Designing a minibinder against Metme_0597

The target is Metme_0597, a UPF0125 protein from Gammaproteobacteria, or possibly one domain of it. Its site spans strands, loops and a helix, mixing nonpolar side chains with several arginines.

Target sequence: MANDVIAVEVAYATPQRQAIIAVTLPADSTAEQAIRASGILREFPEIDLSVQEIGIFGSACKRDKTIADGDRVEIYRPLVQDPMEARRNRVRK

Starting binder, 65 residues in three helices: SMSPWEILAGMLNDVLDNPEATAEDLDRVLDAMEDIFENGGLSKGEKIRAQTAYDIVLNRAKALQ

Predicted complex (target, then binder):
Amino acid sequence: MANDVIAVEVAYATPQRQAIIAVTLPADSTAEQAIRASGILREFPEIDLSVQEIGIFGSACKRDKTIADGDRVEIYRPLVQDPMEARRNRVRK
Amino acid sequence: SMSPWEILAGMLNDVLDNPEATAEDLDRVLDAMEDIFENGGLSKGEKIRAQTAYDIVLNRAKALQ
Repeated sequence: MANDVIAVEVAYATPQRQAIIAVTLPADSTAEQAIRASGILREFPEIDLSVQEIGIFGSACKRDKTIADGDRVEIYRPLVQDPMEARRNRVRK
Repeated sequence: SMSPWEILAGMLNDVLDNPEATAEDLDRVLDAMEDIFENGGLSKGEKIRAQTAYDIVLNRAKALQ
């Protein structure tokens, strides 16, 4: 098994703020390791990995999922009751 | 043959692959994502993930205004 490094991104977003953070990690790193190495938990202290789903571009995964080069690990927040509220707050022309 | 979710996910990827997209480009993407979110028959899990995709594009668009 190769011990190369991989480059991945870690993403989190709310209607007000986001971060997409690139990290370089050893091969065989997990999604949780990427999240913690990115510093995103310090940037967004509200994130709680024990309750929030995470995934790799559109596919939910467990925290111990081994990630691959080029993956984007995403941290999801719960579905808001009225998703169109963000739409109504958007500045429109 | 692409599902509505696949179309929405592709929109996010296209935005992230195009650092030169204008605020107007992103506004059109946001309109399309909203239509898919409301009318595309997305599952609950797809809506959870679509919410994050939308917010990423929304924040990018706000930063350009």

All structures and binding outcomes here are computed predictions, not measurements. Substituted residues belong to the binder, and their contact partners to the target. Each design is made from the current lead, initially the starting binder.

Problem: Do Asn13→Ile, Glu38→Val and Ile56→Ser hurt binding? Asn13 touches target Phe57 and hydrogen-bonds to Arg72, Glu38 grazes Met84, and Ile56 rests against Gln18.

Solution: Yes, predicted binding suffers greatly, and no reliable complex emerges. Losing both a hydrogen-bonding group and nonpolar bulk may be responsible.

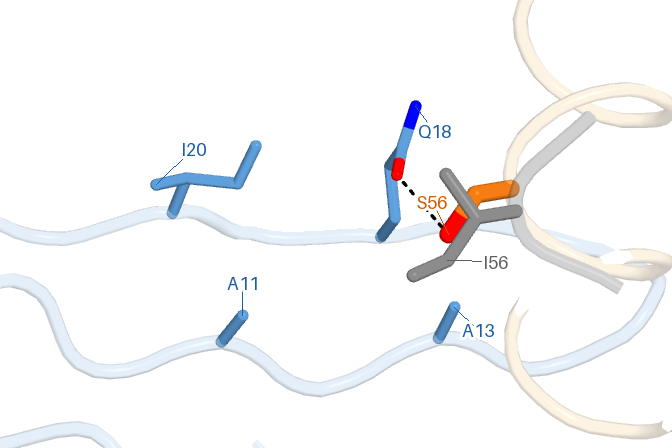
Ile56→Ser near target Gln18 and Ile20, with the old side chain gray, the new one orange and target residues blue. Here and below, any dashes link polar atoms that lie close in one sampled model; the description keeps to bonds found in a majority of the models.

Problem: Would Ile48→Trp, Arg49→Thr and Asp55→Val strengthen the grip? Ile48 touches target Tyr76 and Leu79, Arg49 hydrogen-bonds to the Gly58 backbone, and Asp55 forms a salt bridge with Arg77.

Solution: No, the predicted grip is far weaker, and the binder's placement is uncertain. Threonine probably lacks arginine's reach, and valine cannot pair with a charge.

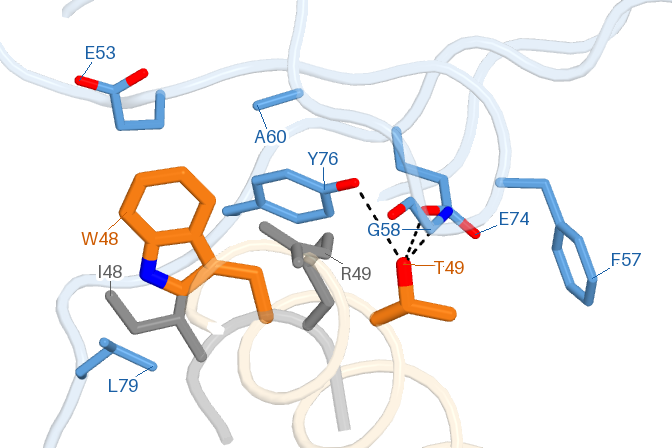
Arg49→Thr and Ile48→Trp near target Gly58, Tyr76 and Leu79.

Problem: Where does a design with Gln51→Ala, Asp55→Tyr and Ile56→Met land against the current lead? Gln51 hydrogen-bonds to the target backbone at Arg77, Pro78 and Val80, Asp55 pairs with Arg77, and Ile56 touches Gln18.

Solution: Far below it, with no dependable predicted complex. Removing two polar anchors together is a plausible cause.

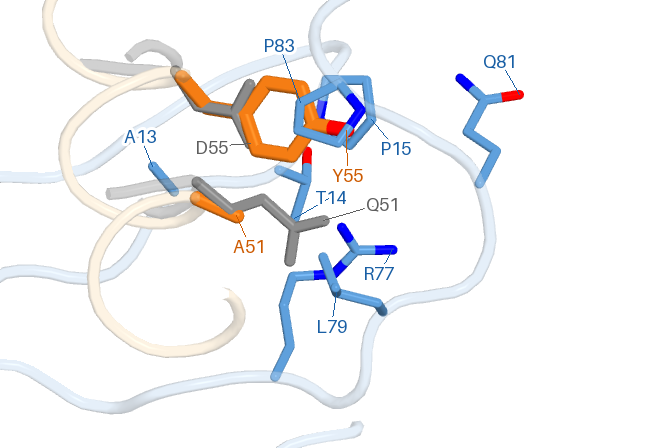
Asp55→Tyr and Gln51→Ala near target Pro15, Arg77 and Leu79.

Problem: Are Glu34→Arg, Glu38→Val and Arg49→Val likely to make the binder stickier? Glu34 pairs with target Arg87 and Arg90, Glu38 grazes Met84, and Arg49 bonds to the Gly58 backbone.

Solution: No, it is predicted to be less sticky. Arg34 bonds to the Met84 backbone but sits near Arg87, probably repelling it. Val49 still touches Gly58 and Tyr76, without the hydrogen bond.

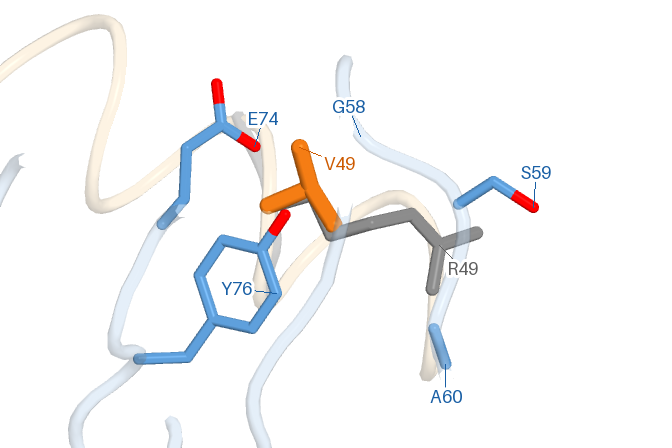
Arg49→Val near target Gly58 and Tyr76.

Problem: Do Leu16→Phe, Asp55→Leu and Asn59→Val hurt binding? Leu16 touches target Arg72, Asp55 pairs with Arg77, and Asn59 hydrogen-bonds to the backbone of Thr14 and Arg17.

Solution: Yes, modelled binding weakens. All three replacements still touch the target, but the salt bridge and both backbone bonds disappear, suggesting that packing alone cannot replace them.

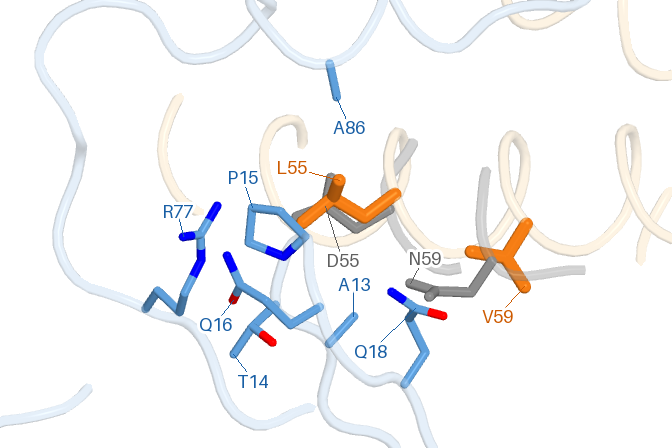
Asp55→Leu and Asn59→Val near target Thr14, Gln18 and Arg77.

Problem: Would Asp14→Asn, Phe37→Tyr and Ile56→Phe strengthen the grip? Asp14 has no lasting contact, Phe37 touches target Leu79 and Pro83, and Ile56, on the third helix, meets only Gln18.

Solution: Yes, predicted binding strengthens, and this becomes the current lead. Phe56 spreads across target Ala11, Tyr12, Ala13, Gln18 and Ile20, Tyr37 meets Pro83 and Met84, and Asn14 stays uninvolved. The ring's broad coverage of the strands probably helps, though its effect is not isolated.

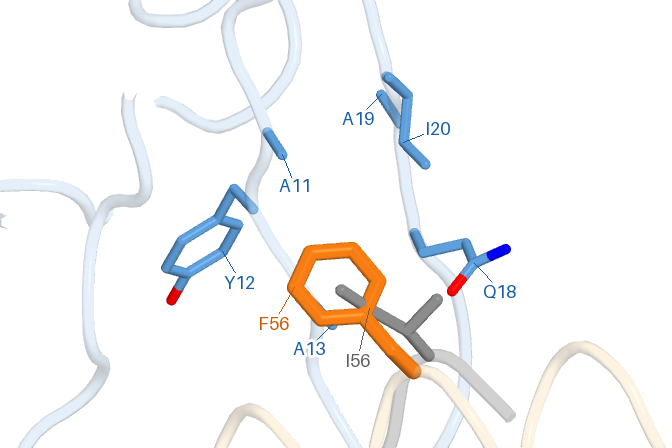
Ile56→Phe near target Ala11, Tyr12, Ala13, Gln18 and Ile20.

Problem: Where does a design with Glu38→Trp, Asp55→Leu and Phe56→Val land? Glu38 now pairs with target Arg88 and Asp55 with Arg77, while Phe56 covers the strands.

Solution: Far below the current lead in predicted binding. Trp38 reaches Met84, but both salt bridges vanish and Val56 touches only Gln18. These losses likely outweigh the new packing.

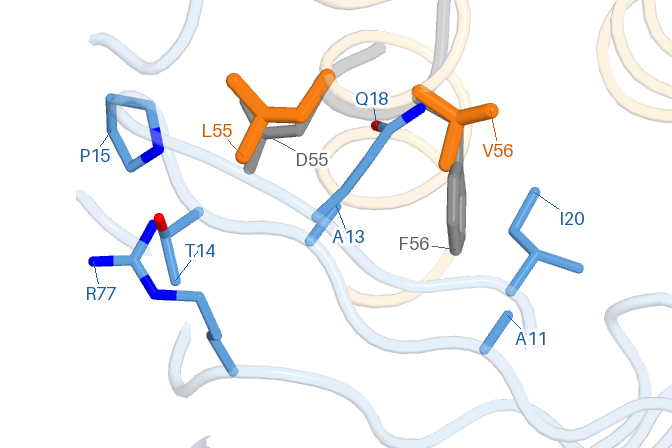
Asp55→Leu and Phe56→Val near target Ala13, Gln18 and Arg77.

Problem: Are Trp5→Met, Ala9→Thr and Leu58→Phe likely to make the binder stickier? On the first helix, Trp5 touches target Gly58 and Ala9 has no regular partner. On the third, Leu58 touches Pro15.

Solution: Yes, it is expected to be stickier and becomes the current lead. Phe58 lies against target Pro15, Ala86, Arg87 and Arg90, Thr9 meets Phe57, and Met5 only brushes Gly58. The larger ring may help by spanning the target's loop and helix.

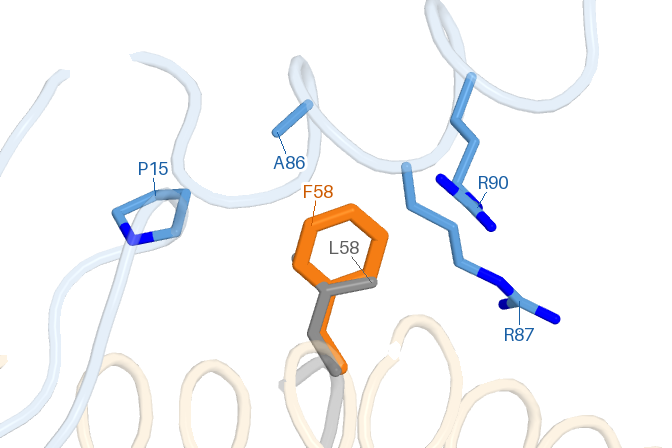
Leu58→Phe near target Pro15, Ala86, Arg87 and Arg90.

Problem: Do Asn13→Asp, Ala23→Val and Leu64→Ala hurt binding? Asn13 hydrogen-bonds to target Arg72, while the others make no lasting contact.

Solution: No, predicted binding is essentially unchanged, and the current lead stays. Only Asp13 engages the target, forming a salt bridge with Arg72 that may add little over the hydrogen bond.

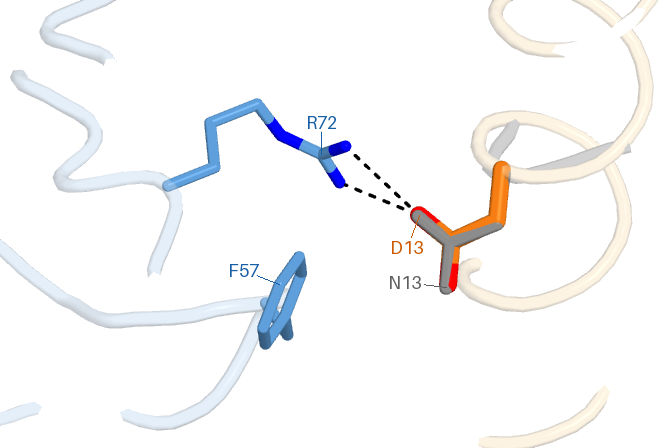
Asn13→Asp near target Phe57 and Arg72.

Problem: Would Thr9→Leu, Glu34→Trp and Gln51→Phe strengthen the grip? Thr9 touches target Phe57, Glu34 pairs with Arg87, and Gln51 bonds to the backbone of the Arg77 loop.

Solution: No, predicted binding is much weaker, with no trustworthy placement. Bulky nonpolar groups presumably cannot stand in for the charge pair and backbone bonds.

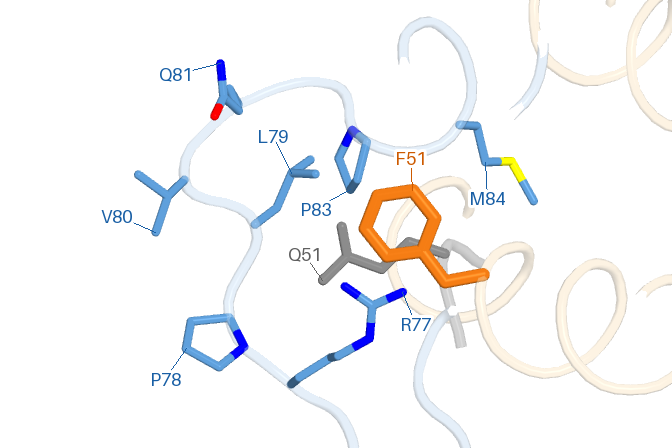
Gln51→Phe near target Arg77, Pro78 and Val80.

Problem: Where does a design with Asn13→Asp, Ala53→Leu and Lys62→Glu land? Asn13 bonds to target Arg72, Ala53 has no regular partner, and Lys62 bonds to the backbone of Pro15 and Gln16 while lying against Arg90.

Solution: It is predicted to land above the current lead, and replaces it. Glu62 pairs with Arg90, Asp13 pairs with Arg72, and Leu53 grazes Glu74. Since Asn13→Asp appeared earlier without a gain, turning repulsion into attraction at Arg90 seems the likelier contributor.

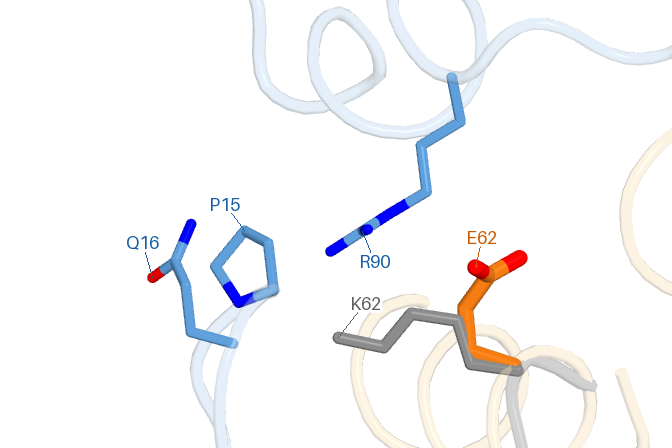
Lys62→Glu near target Pro15, Gln16 and Arg90.

Problem: Are Thr9→Tyr, Gln51→Tyr and Tyr54→Leu likely to make the binder stickier? Thr9 now bonds to the target backbone at Phe57, Gln51 holds the Arg77 loop, and Tyr54 touches Met84.

Solution: No, it is predicted to be far less sticky, and its position is unresolved. Tyrosine can form hydrogen bonds, but is probably the wrong shape to reproduce these.

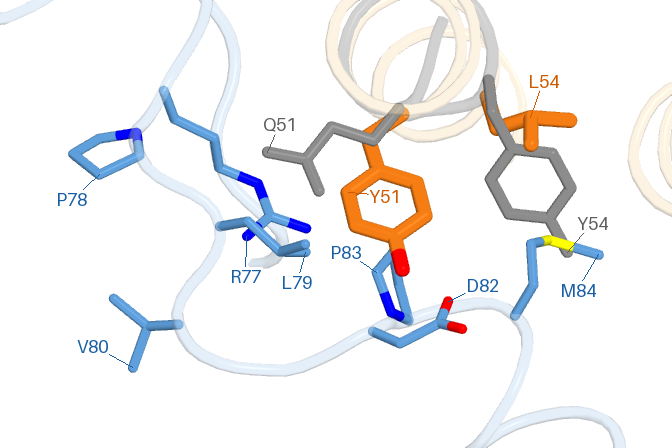
Gln51→Tyr and Tyr54→Leu near target Arg77, Val80 and Met84.

Problem: Do Thr9→Leu, Arg49→Gly and Asn59→Tyr hurt binding? All three bond to the target backbone, at Phe57, Gly58, and Thr14 plus Arg17 respectively. Arg49 also pairs with Glu53.

Solution: Yes, computed binding falls sharply, leaving no reliable complex. Those bonds are probably lost, and glycine may also loosen the third helix.

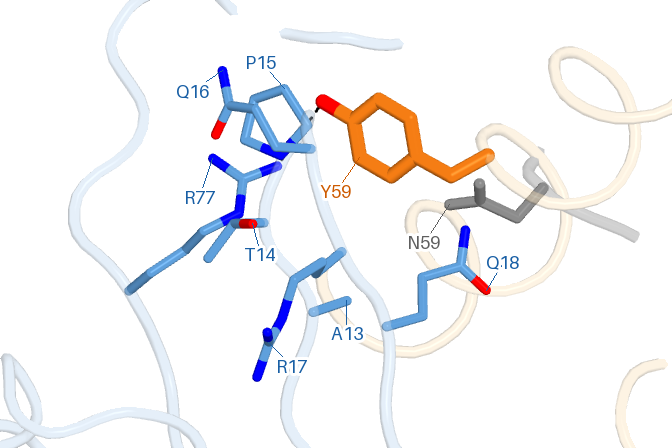
Asn59→Tyr near target Thr14, Arg17 and Gln18.

Problem: Would Asp25→Glu, Tyr37→Trp and Lys44→Glu strengthen the grip? Asp25 has no lasting contact, Tyr37 touches target Pro83 and Met84, and Lys44 touches Leu79.

Solution: No, predicted binding stays roughly level, and the current lead is kept. Trp37 retains both partners, Glu44 only brushes Leu79, and Glu25 remains uninvolved. Position 37 appears to tolerate different aromatic rings.

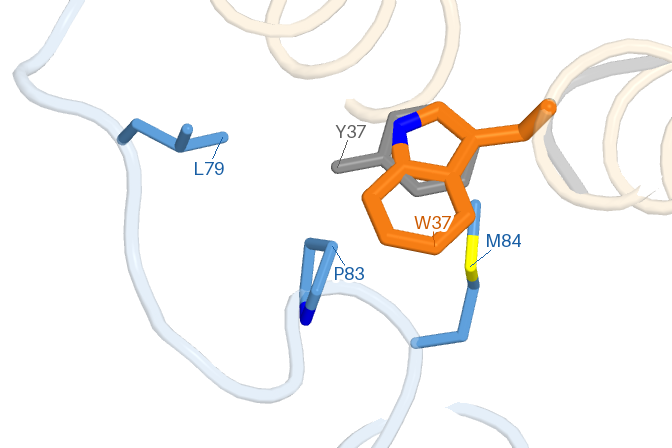
Tyr37→Trp near target Pro83 and Met84.

Problem: Where does a design with Asp27→Glu, Asp55→Glu and Phe58→Leu land? Asp27 pairs with target Arg87, Asp55 pairs with Arg77 beside Ala13, and Phe58 reaches from Pro15 to Arg90.

Solution: Below the current lead, by prediction. Both salt bridges survive and Glu27 adds one to Arg90, but Glu55 loses Ala13 and Leu58 loses Ala86 and Arg90. Fit seems to matter alongside charge.

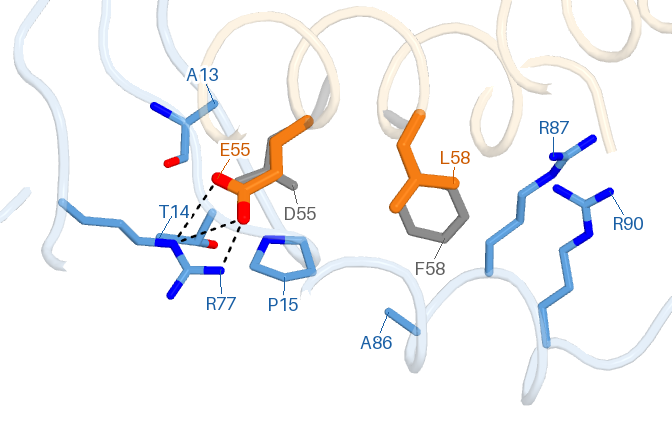
Asp55→Glu and Phe58→Leu near target Ala13, Arg77, Ala86 and Arg90.

Problem: Are Glu34→Asp, Lys47→Arg and Phe56→Tyr likely to make the binder stickier? Glu34 pairs with target Arg87, Lys47 grazes Leu79, and Phe56 covers the strands.

Solution: No, it is expected to be far less sticky, with no dependable placement whose contacts could explain why. Perhaps the shorter acid reaches poorly, or tyrosine's hydroxyl suits the largely nonpolar patch badly.

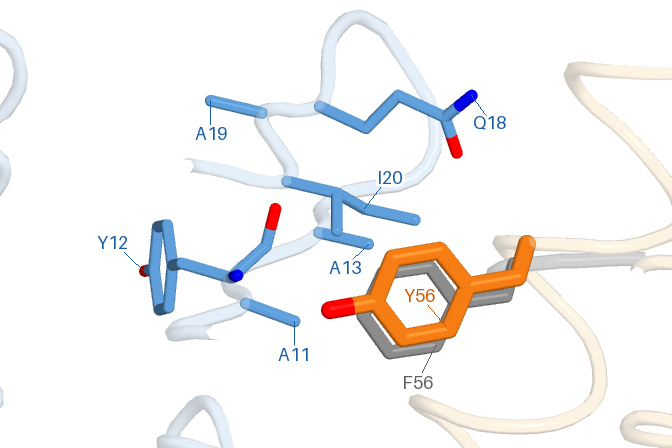
Phe56→Tyr near target Ala11, Ala13 and Ile20.

The best design carries Trp5→Met, Ala9→Thr, Asn13→Asp, Asp14→Asn, Phe37→Tyr, Ala53→Leu, Ile56→Phe, Leu58→Phe and Lys62→Glu. It is predicted to bind far better than the starting binder, with a confidently modelled interface.

Final sequence: SMSPMEILTGMLDNVLDNPEATAEDLDRVLDAMEDIYENGGLSKGEKIRAQTLYDFVFNRAEALQ

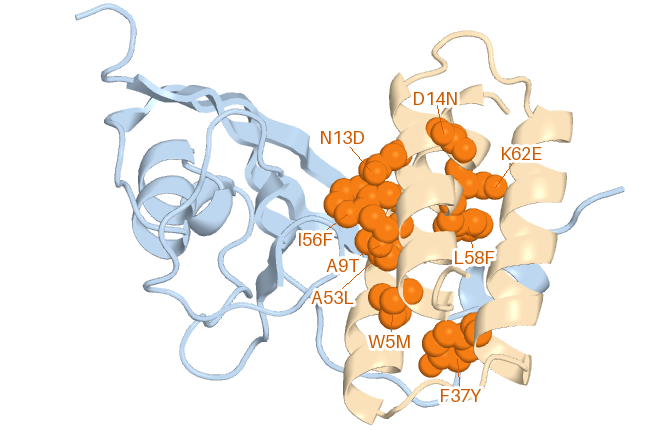
The final complex, with the target pale blue, the binder pale orange and side chains that differ from the start as orange spheres.

The predictions favor an interface carried by the binder's third helix, although each position's role is inferred from grouped substitutions. They favor phenylalanine at 56 over the target's strands and at 58 between its Pro15 loop and helix. They also favor keeping binder Arg49, Gln51 and Asn59 for backbone hydrogen bonds, and the short acid Asp55 for target Arg77.

Around this core, acids suit the target's arginines: binder Glu62 faces Arg90, while Asp27, Asp31 and Glu34 on the second helix face Arg87. Binder position 13 accepts asparagine or aspartate, and 37 an aromatic ring. The predictions disfavor positive charge beside these arginines, nonpolar or aromatic replacements for the polar anchors, smaller side chains at 56 and 58, and possibly even an added hydroxyl at 56.